A binder for this site on Helicobacter shikimate kinase has to cover hydrophobic side chains that lie among acidic and basic ones. Burying the oily patches is favorable, but stripping water from a nearby charge is costly unless a suitable partner takes its place.

The target sequence is: MDNIILIGFMGSGKSTIAKLLATALNMPFIDSDTYIAKKEKSSVKDIFTYKGEAYFRHLESLFIESFSTQKGYIIATGGGMPIFNNVRGLGVCFYLQSDFDTITQRILKEATKENTRPLFDDISTAKALYNERIKIYENSCDYIIDSRQDTQAIVDRIISLLHTKPIHPQ

The starting design, a three-helix minibinder of 70 residues, is: MLTAEESRRLYRQIRRYLRRRARRRARRRGESPAAAEADFRAGLALLDKYSGDGWDLYARAVRKELRRRR

Modelled complex:
Amino acid sequence: MDNIILIGFMGSGKSTIAKLLATALNMPFIDSDTYIAKKEKSSVKDIFTYKGEAYFRHLESLFIESFSTQKGYIIATGGGMPIFNNVRGLGVCFYLQSDFDTITQRILKEATKENTRPLFDDISTAKALYNERIKIYENSCDYIIDSRQDTQAIVDRIISLLHTKPIHPQ
Amino acid sequence: MLTAEESRRLYRQIRRYLRRRARRRARRRGESPAAAEADFRAGLALLDKYSGDGWDLYARAVRKELRRRR
């Protein structure tokens, strides 16, 4: 089975859906940010801080190169990987698309889990970034999935699309 | 894309921004210094998630706030 790739903006549920798919399909799961951090023996924050953004994006390109020759993984990418790199060689790519309001609600819930405050106050700044990225995600994927659905419905939809085996990807 | 030096400078700016933001939020709500510290730490945690998304968001927020501060 080809690799199954999940892309999308922060708060789109990529890791949650990837874990559920891994269980349902009995396939190993990889989060690209976690993999890179483990291999570097350094957090993503520390890689950016001490080695720089350009170095981290290079590590992403090495990740893509390595996993493009492999099969049978479910991969959740970091939000920036499709922005700075070409992910189409990794496998069958699903864009978990959500509207901006839903994304911000999910990010607020993560902040509340650890703290009572949202992670950012400036809605216009966050919306500008979202709008810049949505077009790139749309152009990087084989399928667009509405991530506002129930998580089980999303998993079932992805599995259904995989069983139809595309004759011609997007 | 940022070099290591540029990223270290941005990181220091992000920390100052998040600290000021946490203090403002706590003051507006009459909350303790401990609540402000928790807010600050939650903001920093975003830098370890979503690869570049948190960095991009905070870089933009930092630039905007610096233009607005007296």

All structures and binding effects here are computed predictions, so experiments could tell a different story. Each mutant is made from the running best, initially the starting design, and compared with it.

What happens when Arg19, in the binder's first helix, is mutated to Leu?

Prediction: The mutant ranks about the same and is not kept. Neither side chain makes steady contact with the target.

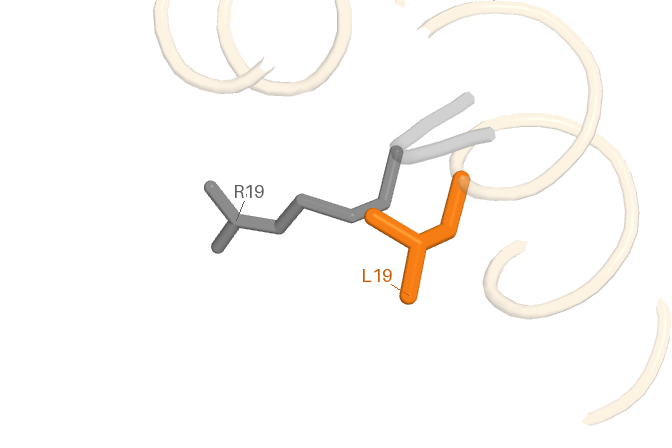
Arg19 to Leu, with the old side chain gray and the new one orange; target residues, blue in other close-ups, are too distant to appear. Throughout, dashed lines are the polar contacts of just the one model drawn; the description keeps to bonds found in a majority of the models.

How does Glu31 to Ala, in the loop after the first helix, fare?

Prediction: It scores level with the running best, which stays. The salt bridge to target Arg117 disappears, suggesting that this pairing contributes little.

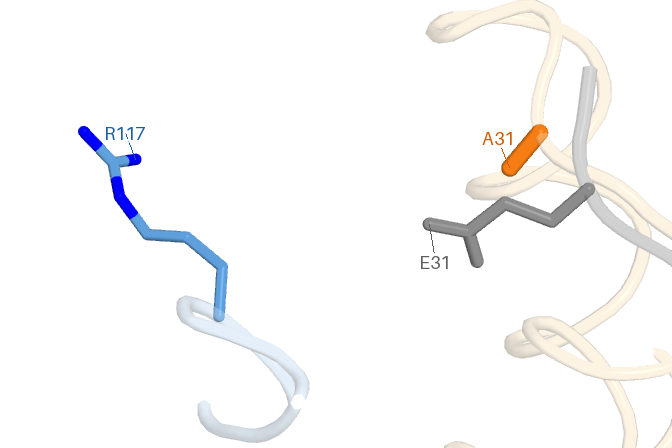
Glu31 to Ala beside target Arg117.

What follows from pairing Tyr50 to Gln in the second helix with Leu57 to Val in the third?

Prediction: The pair ranks worse, with no reliable bound structure. Tyr50 lay against target Met10 and hydrogen-bonded to target Glu110, while Leu57 met the target's Met10, Phe120, Ala126 and Leu129. Smaller side chains probably cover this hydrophobic patch less well, though neither mutation is isolated.

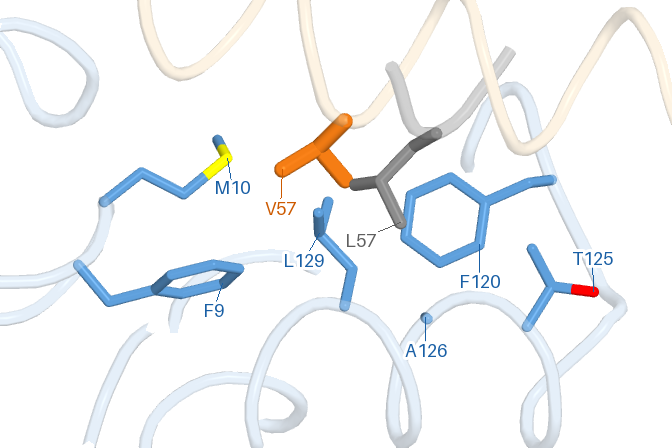
Leu57 to Val among target Met10, Phe120, Ala126 and Leu129.

What does Leu47 to Glu do in the second helix?

Prediction: It is expected to reduce affinity sharply. Leu47 rested against target Lys45, which might seem to invite an acid, but the mutant cannot be placed confidently. A plausible cause is the cost of burying a carboxylate where leucine sat.

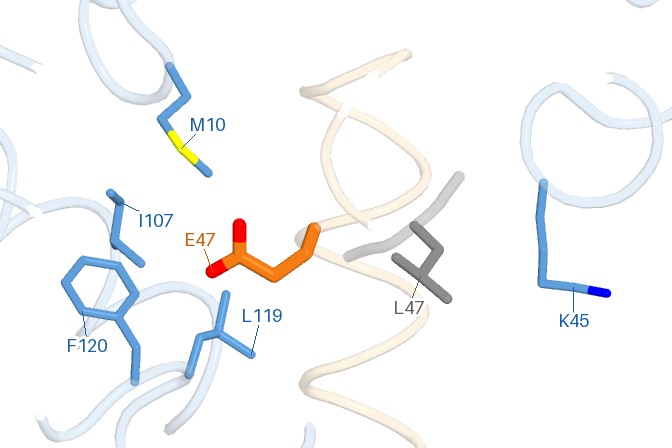
Leu47 to Glu, laid onto the earlier pose near target Met10, Lys45 and Leu119.

How does the first helix respond to Arg21 to Met?

Prediction: The ranking hardly moves, and Arg21 stays. Methionine trades a hydrogen bond to the backbone of target Leu119 for packing against target Asp121, and gains and losses elsewhere appear to balance.

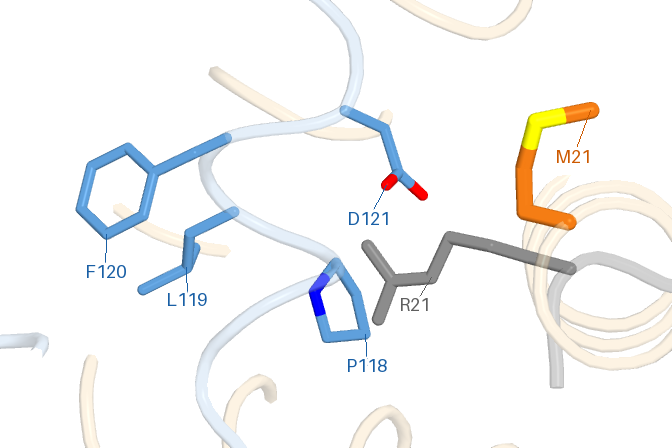
Arg21 to Met near target Pro118, Leu119 and Asp121.

Where does Asp48 to Thr, in the second helix, rank?

Prediction: It scores below the running best. Asp48 hydrogen-bonded to the target's Ser43 and Lys45 backbone, and also packed against that lysine. Threonine may suit this polar spot less well, but without a dependable pose the cause is uncertain.

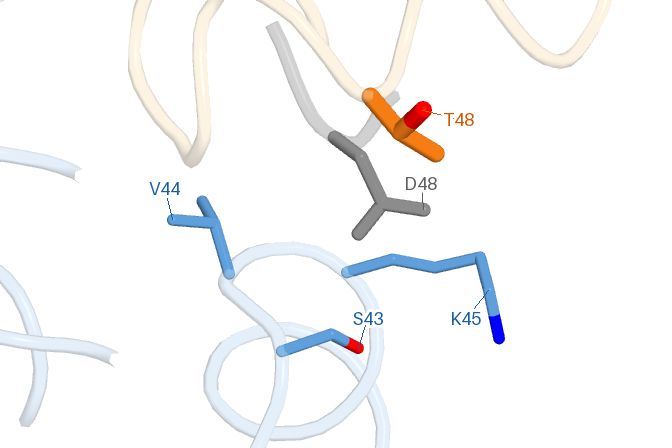
Asp48 to Thr, laid onto the earlier pose beside target Ser43, Val44 and Lys45.

What is the effect of Trp55 to Ile in the third helix?

Prediction: Predicted binding is essentially unchanged, so Trp55 remains. Both side chains lean on target Phe48, suggesting that a smaller hydrophobic group can serve here.

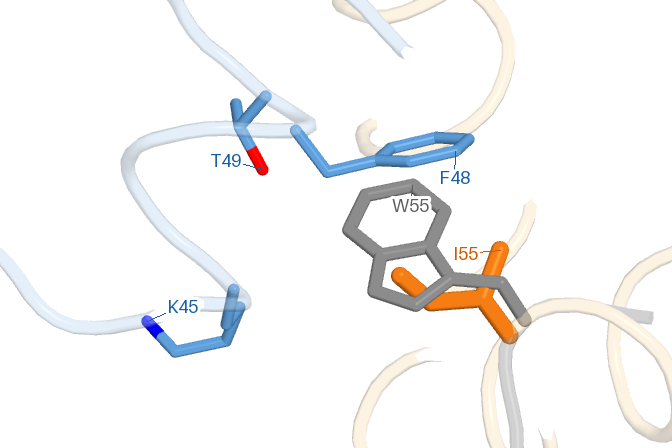
Trp55 to Ile near target Lys45, Phe48 and Thr49.

What if Glu31 to His in the loop accompanies Gly43 to Leu in the second helix?

Prediction: The result is a predicted loss, with no trustworthy pose. Glu31's salt bridge to target Arg117 was dispensable earlier, and Gly43 only grazed target Leu119. Leucine may crowd the interface, although histidine could also be responsible.

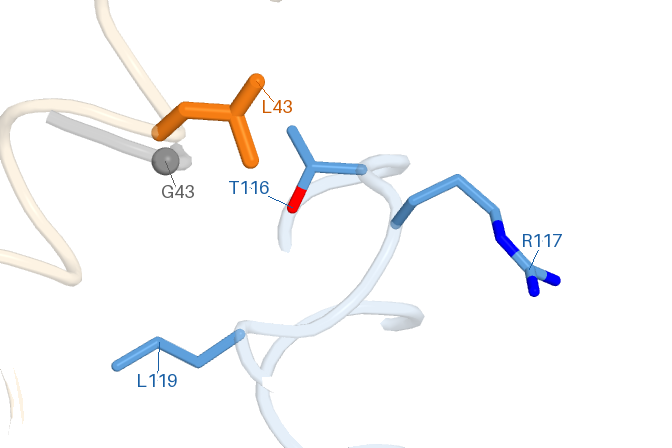
Gly43 to Leu near target Thr116, Arg117 and Leu119.

How does Ser51 to Leu, in the loop between the second and third helices, compare?

Prediction: It ranks far worse. The backbone of Ser51 hydrogen-bonded to target Asp33, and the mutant has no convincing bound arrangement. A branched, oily side chain may fit poorly beside that acid.

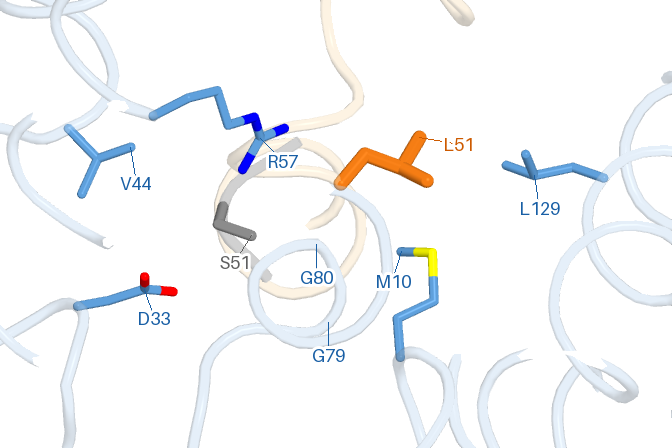
Ser51 to Leu, laid onto the earlier pose near target Met10, Asp33 and Val44.

What comes of Asp39 to Ser in the second helix together with Ser51 to Lys?

Prediction: The pair is predicted to boost binding and becomes the running best. Ser39 gives up the contact Asp39 made with target Arg117, while Lys51 packs against the target's Asp33 and Val44. Lysine plausibly offers hydrocarbon to the valine and positive charge near the acid, but the credit cannot be divided between the mutations.

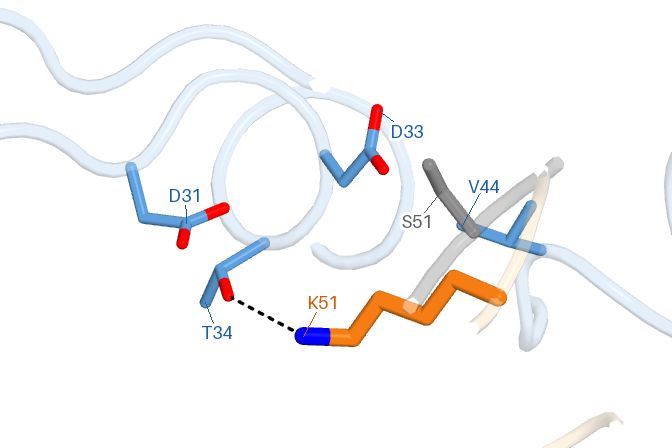
Ser51 to Lys near target Asp33 and Val44, with the old binder laid onto the new pose.

What does Gly54 to Ala do in the third helix?

Prediction: It ranks better and is carried forward. Like glycine, alanine only brushes target Leu119, so the contacts do not explain the gain. Alanine's greater preference for helices may steady this segment.

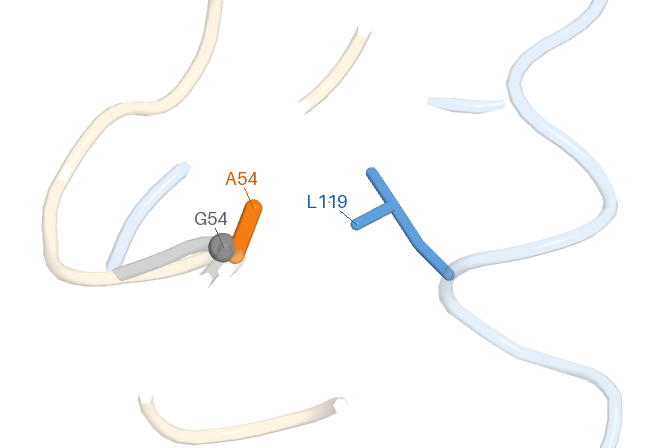
Gly54 to Ala beside target Leu119.

How does Asp48 to Tyr fare in the second helix?

Prediction: This is a large predicted loss. Both residues pack against target Lys45, though elsewhere binder Leu2 loses a backbone hydrogen bond with target Glu53. Taken with the threonine result, this suggests that a small acid suits the position beside the lysine.

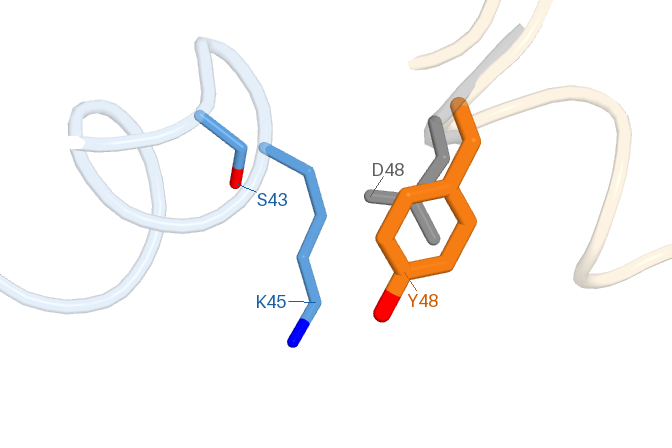
Asp48 to Tyr beside target Ser43 and Lys45.

What happens with Ala4 to Pro and Arg9 to Glu, both in the first helix?

Prediction: The mutant scores below the running best. Ala4 packed against target Lys51, which proline only skims, and binder position 9 has no steady contact either way. Binder Leu2 loses its backbone hydrogen bonds with the target's Glu53 and Ala54, a possible cause that cannot be assigned to either mutation.

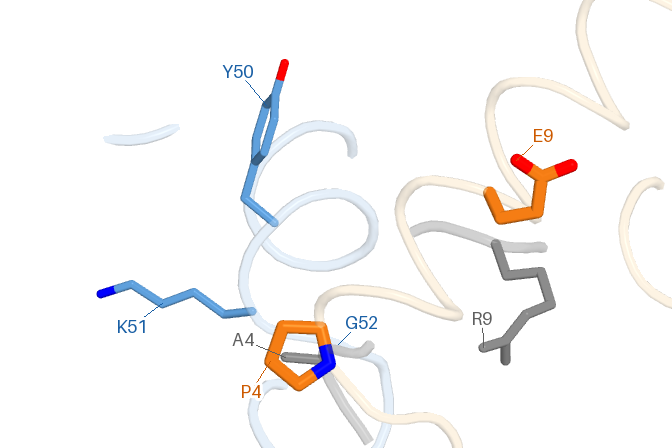
Ala4 to Pro and Arg9 to Glu, with target Tyr50, Lys51 and Gly52.

What results from one mutation in each helix: Arg21 to Ser, Gly43 to Ile and Asp56 to Glu?

Prediction: Together they are predicted to diminish binding greatly. Ser21 loses arginine's salt bridge and hydrogen bond to target Asp121, and Ile43 scarcely reaches target Leu119. Glu56 loses the salt bridges to the target's Arg57 and Arg133 yet stays near the like charge of target Glu53. Any of these may contribute.

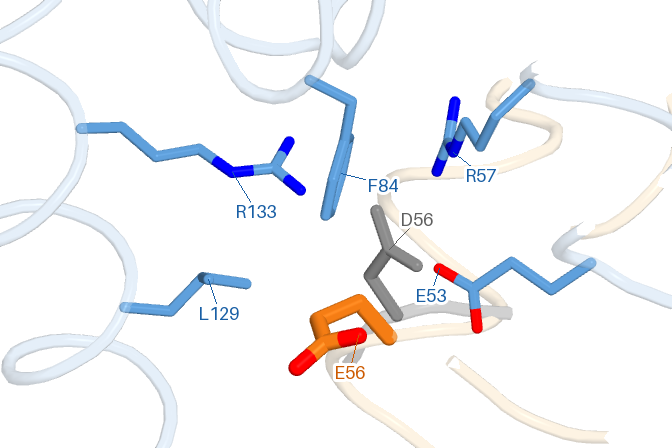
Asp56 to Glu among target Glu53, Arg57, Leu129 and Arg133.

Where does Arg60 to Ala, in the third helix, rank?

Prediction: It roughly ties with the running best and is not kept. Packing against the target's Thr125 and Leu129 fades and the salt bridge to target Glu132 goes, so these contacts seem to add little overall.

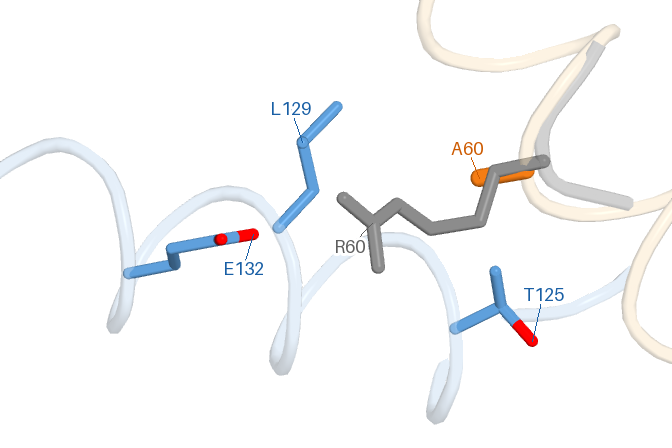
Arg60 to Ala near target Thr125, Leu129 and Glu132.

What is the effect of Asp56 to Ala in the same helix?

Prediction: It is expected to enhance affinity and joins the running best. Alanine gives up salt bridges to the target's Arg57 and Arg133, but also removes a negative charge from beside target Glu53. Relief of that repulsion, which glutamate retained, may outweigh the lost pairings, perhaps helped by a steadier helix.

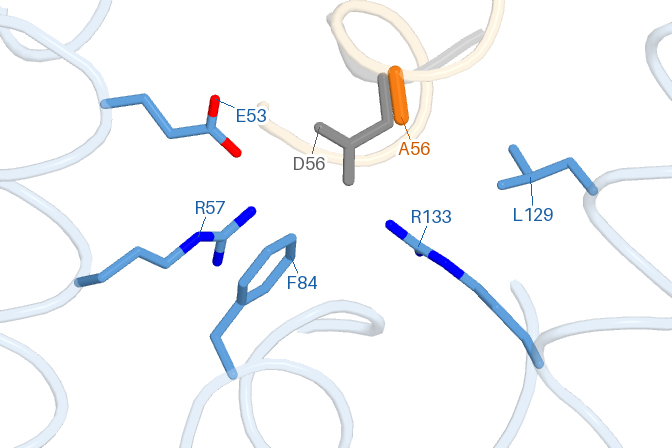
Asp56 to Ala among target Glu53, Arg57, Leu129 and Arg133.

How does the first helix respond to Tyr11 to Arg?

Prediction: The mutant scores far below the running best, and its placement is uncertain. Tyr11 rested on target Thr49. Arginine may lose that aromatic packing while bringing positive charge near target Lys45.

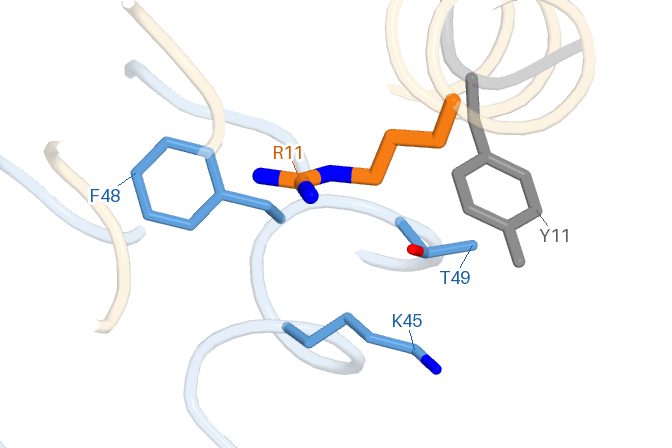
Tyr11 to Arg near target Lys45, Phe48 and Thr49.

What if Leu2 to Asp in the N-terminal loop is combined with Ala4 to Pro and, in the third helix, Glu65 to Asp?

Prediction: The combination is a predicted gain, and all three are carried forward. Where Leu2 bonded backbone to backbone, Asp2 uses its side chain to hydrogen-bond to the backbone of the target's Glu53 and Ala54, and packs against its Gly52 and Glu53. Pro4 touches the target only lightly, and position 65 has no steady contact before or after. Asp2 is a plausible contributor, but it is not tested alone.

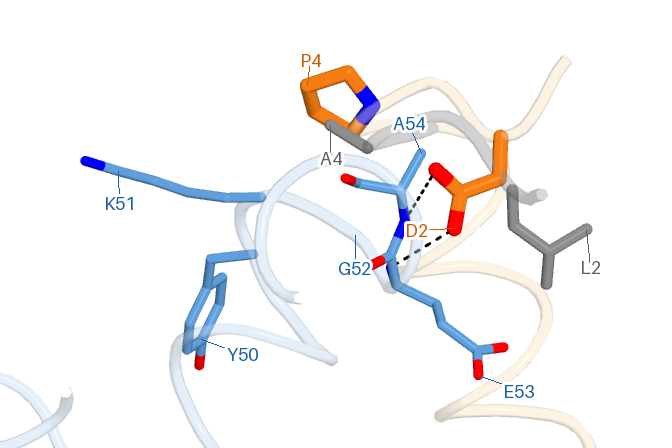
Leu2 to Asp and Ala4 to Pro beside target Lys51, Gly52, Glu53 and Ala54.

What comes of the loop mutations Asp2 to Leu and Lys51 to Gly?

Prediction: The pair ranks far worse and is set aside. Leu2 lacks aspartate's hydrogen bonds to the target's Glu53 and Ala54, and Gly51 loses lysine's packing against the target's Asp33 and Val44. Either loss could matter.

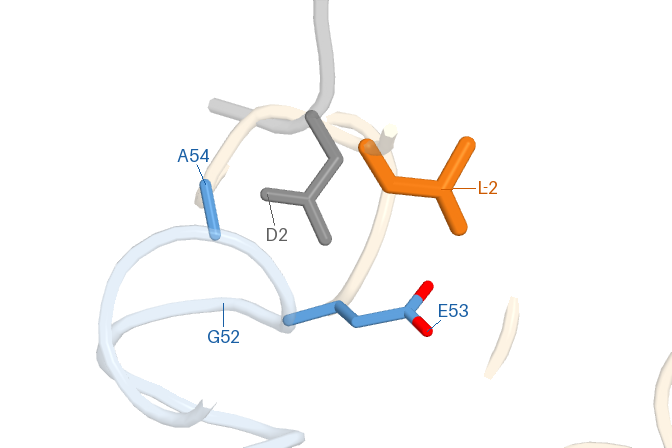
Asp2 to Leu beside target Gly52, Glu53 and Ala54.

The best design overall carries Leu2 to Asp, Ala4 to Pro, Asp39 to Ser, Ser51 to Lys, Gly54 to Ala, Asp56 to Ala and Glu65 to Asp. It ranks far better than the start, and its interface is predicted with confidence. Its sequence is: MDTPEESRRLYRQIRRYLRRRARRRARRRGESPAAAEASFRAGLALLDKYKGDAWALYARAVRKDLRRRR

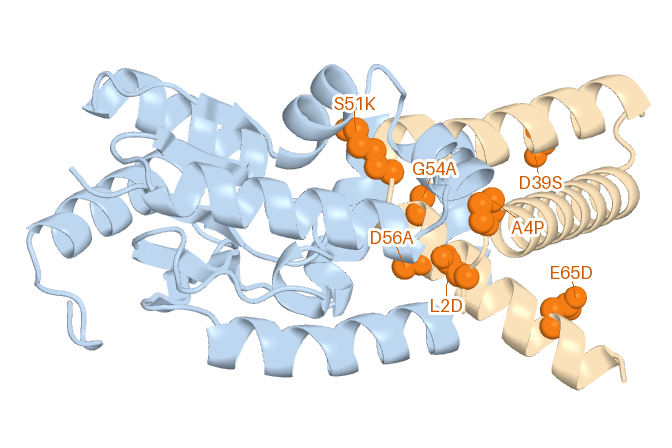
The final complex, with the target pale blue, the binder pale orange and side chains that differ from the start as orange spheres.

The predictions favor a hydrophobic center, with binder Leu46, Tyr50, Leu57 and Tyr58 covering the surface around the target's Met10, Pro118, Leu119 and Leu129. Binder Leu47, Tyr11 and either Trp or Ile at position 55 extend the packing to the target's Lys45, Thr49 and Phe48. Around this center, they favor binder Asp48 beside target Lys45 and alanine at binder positions 54 and 56. Combined mutations also support binder Lys51 near target Asp33, and binder Asp2 against the backbone of the target's Glu53 and Ala54.

On the binder, the predictions argue against glutamate at 47, arginine at 11, threonine or tyrosine at 48, leucine at 51, and shrinking 50 and 57 together. Salt bridges alone are a poor guide: those to the target's Arg117 and Glu132 appear dispensable, and an acid at binder position 56, close to target Glu53, is disfavored even when it pairs with nearby arginines.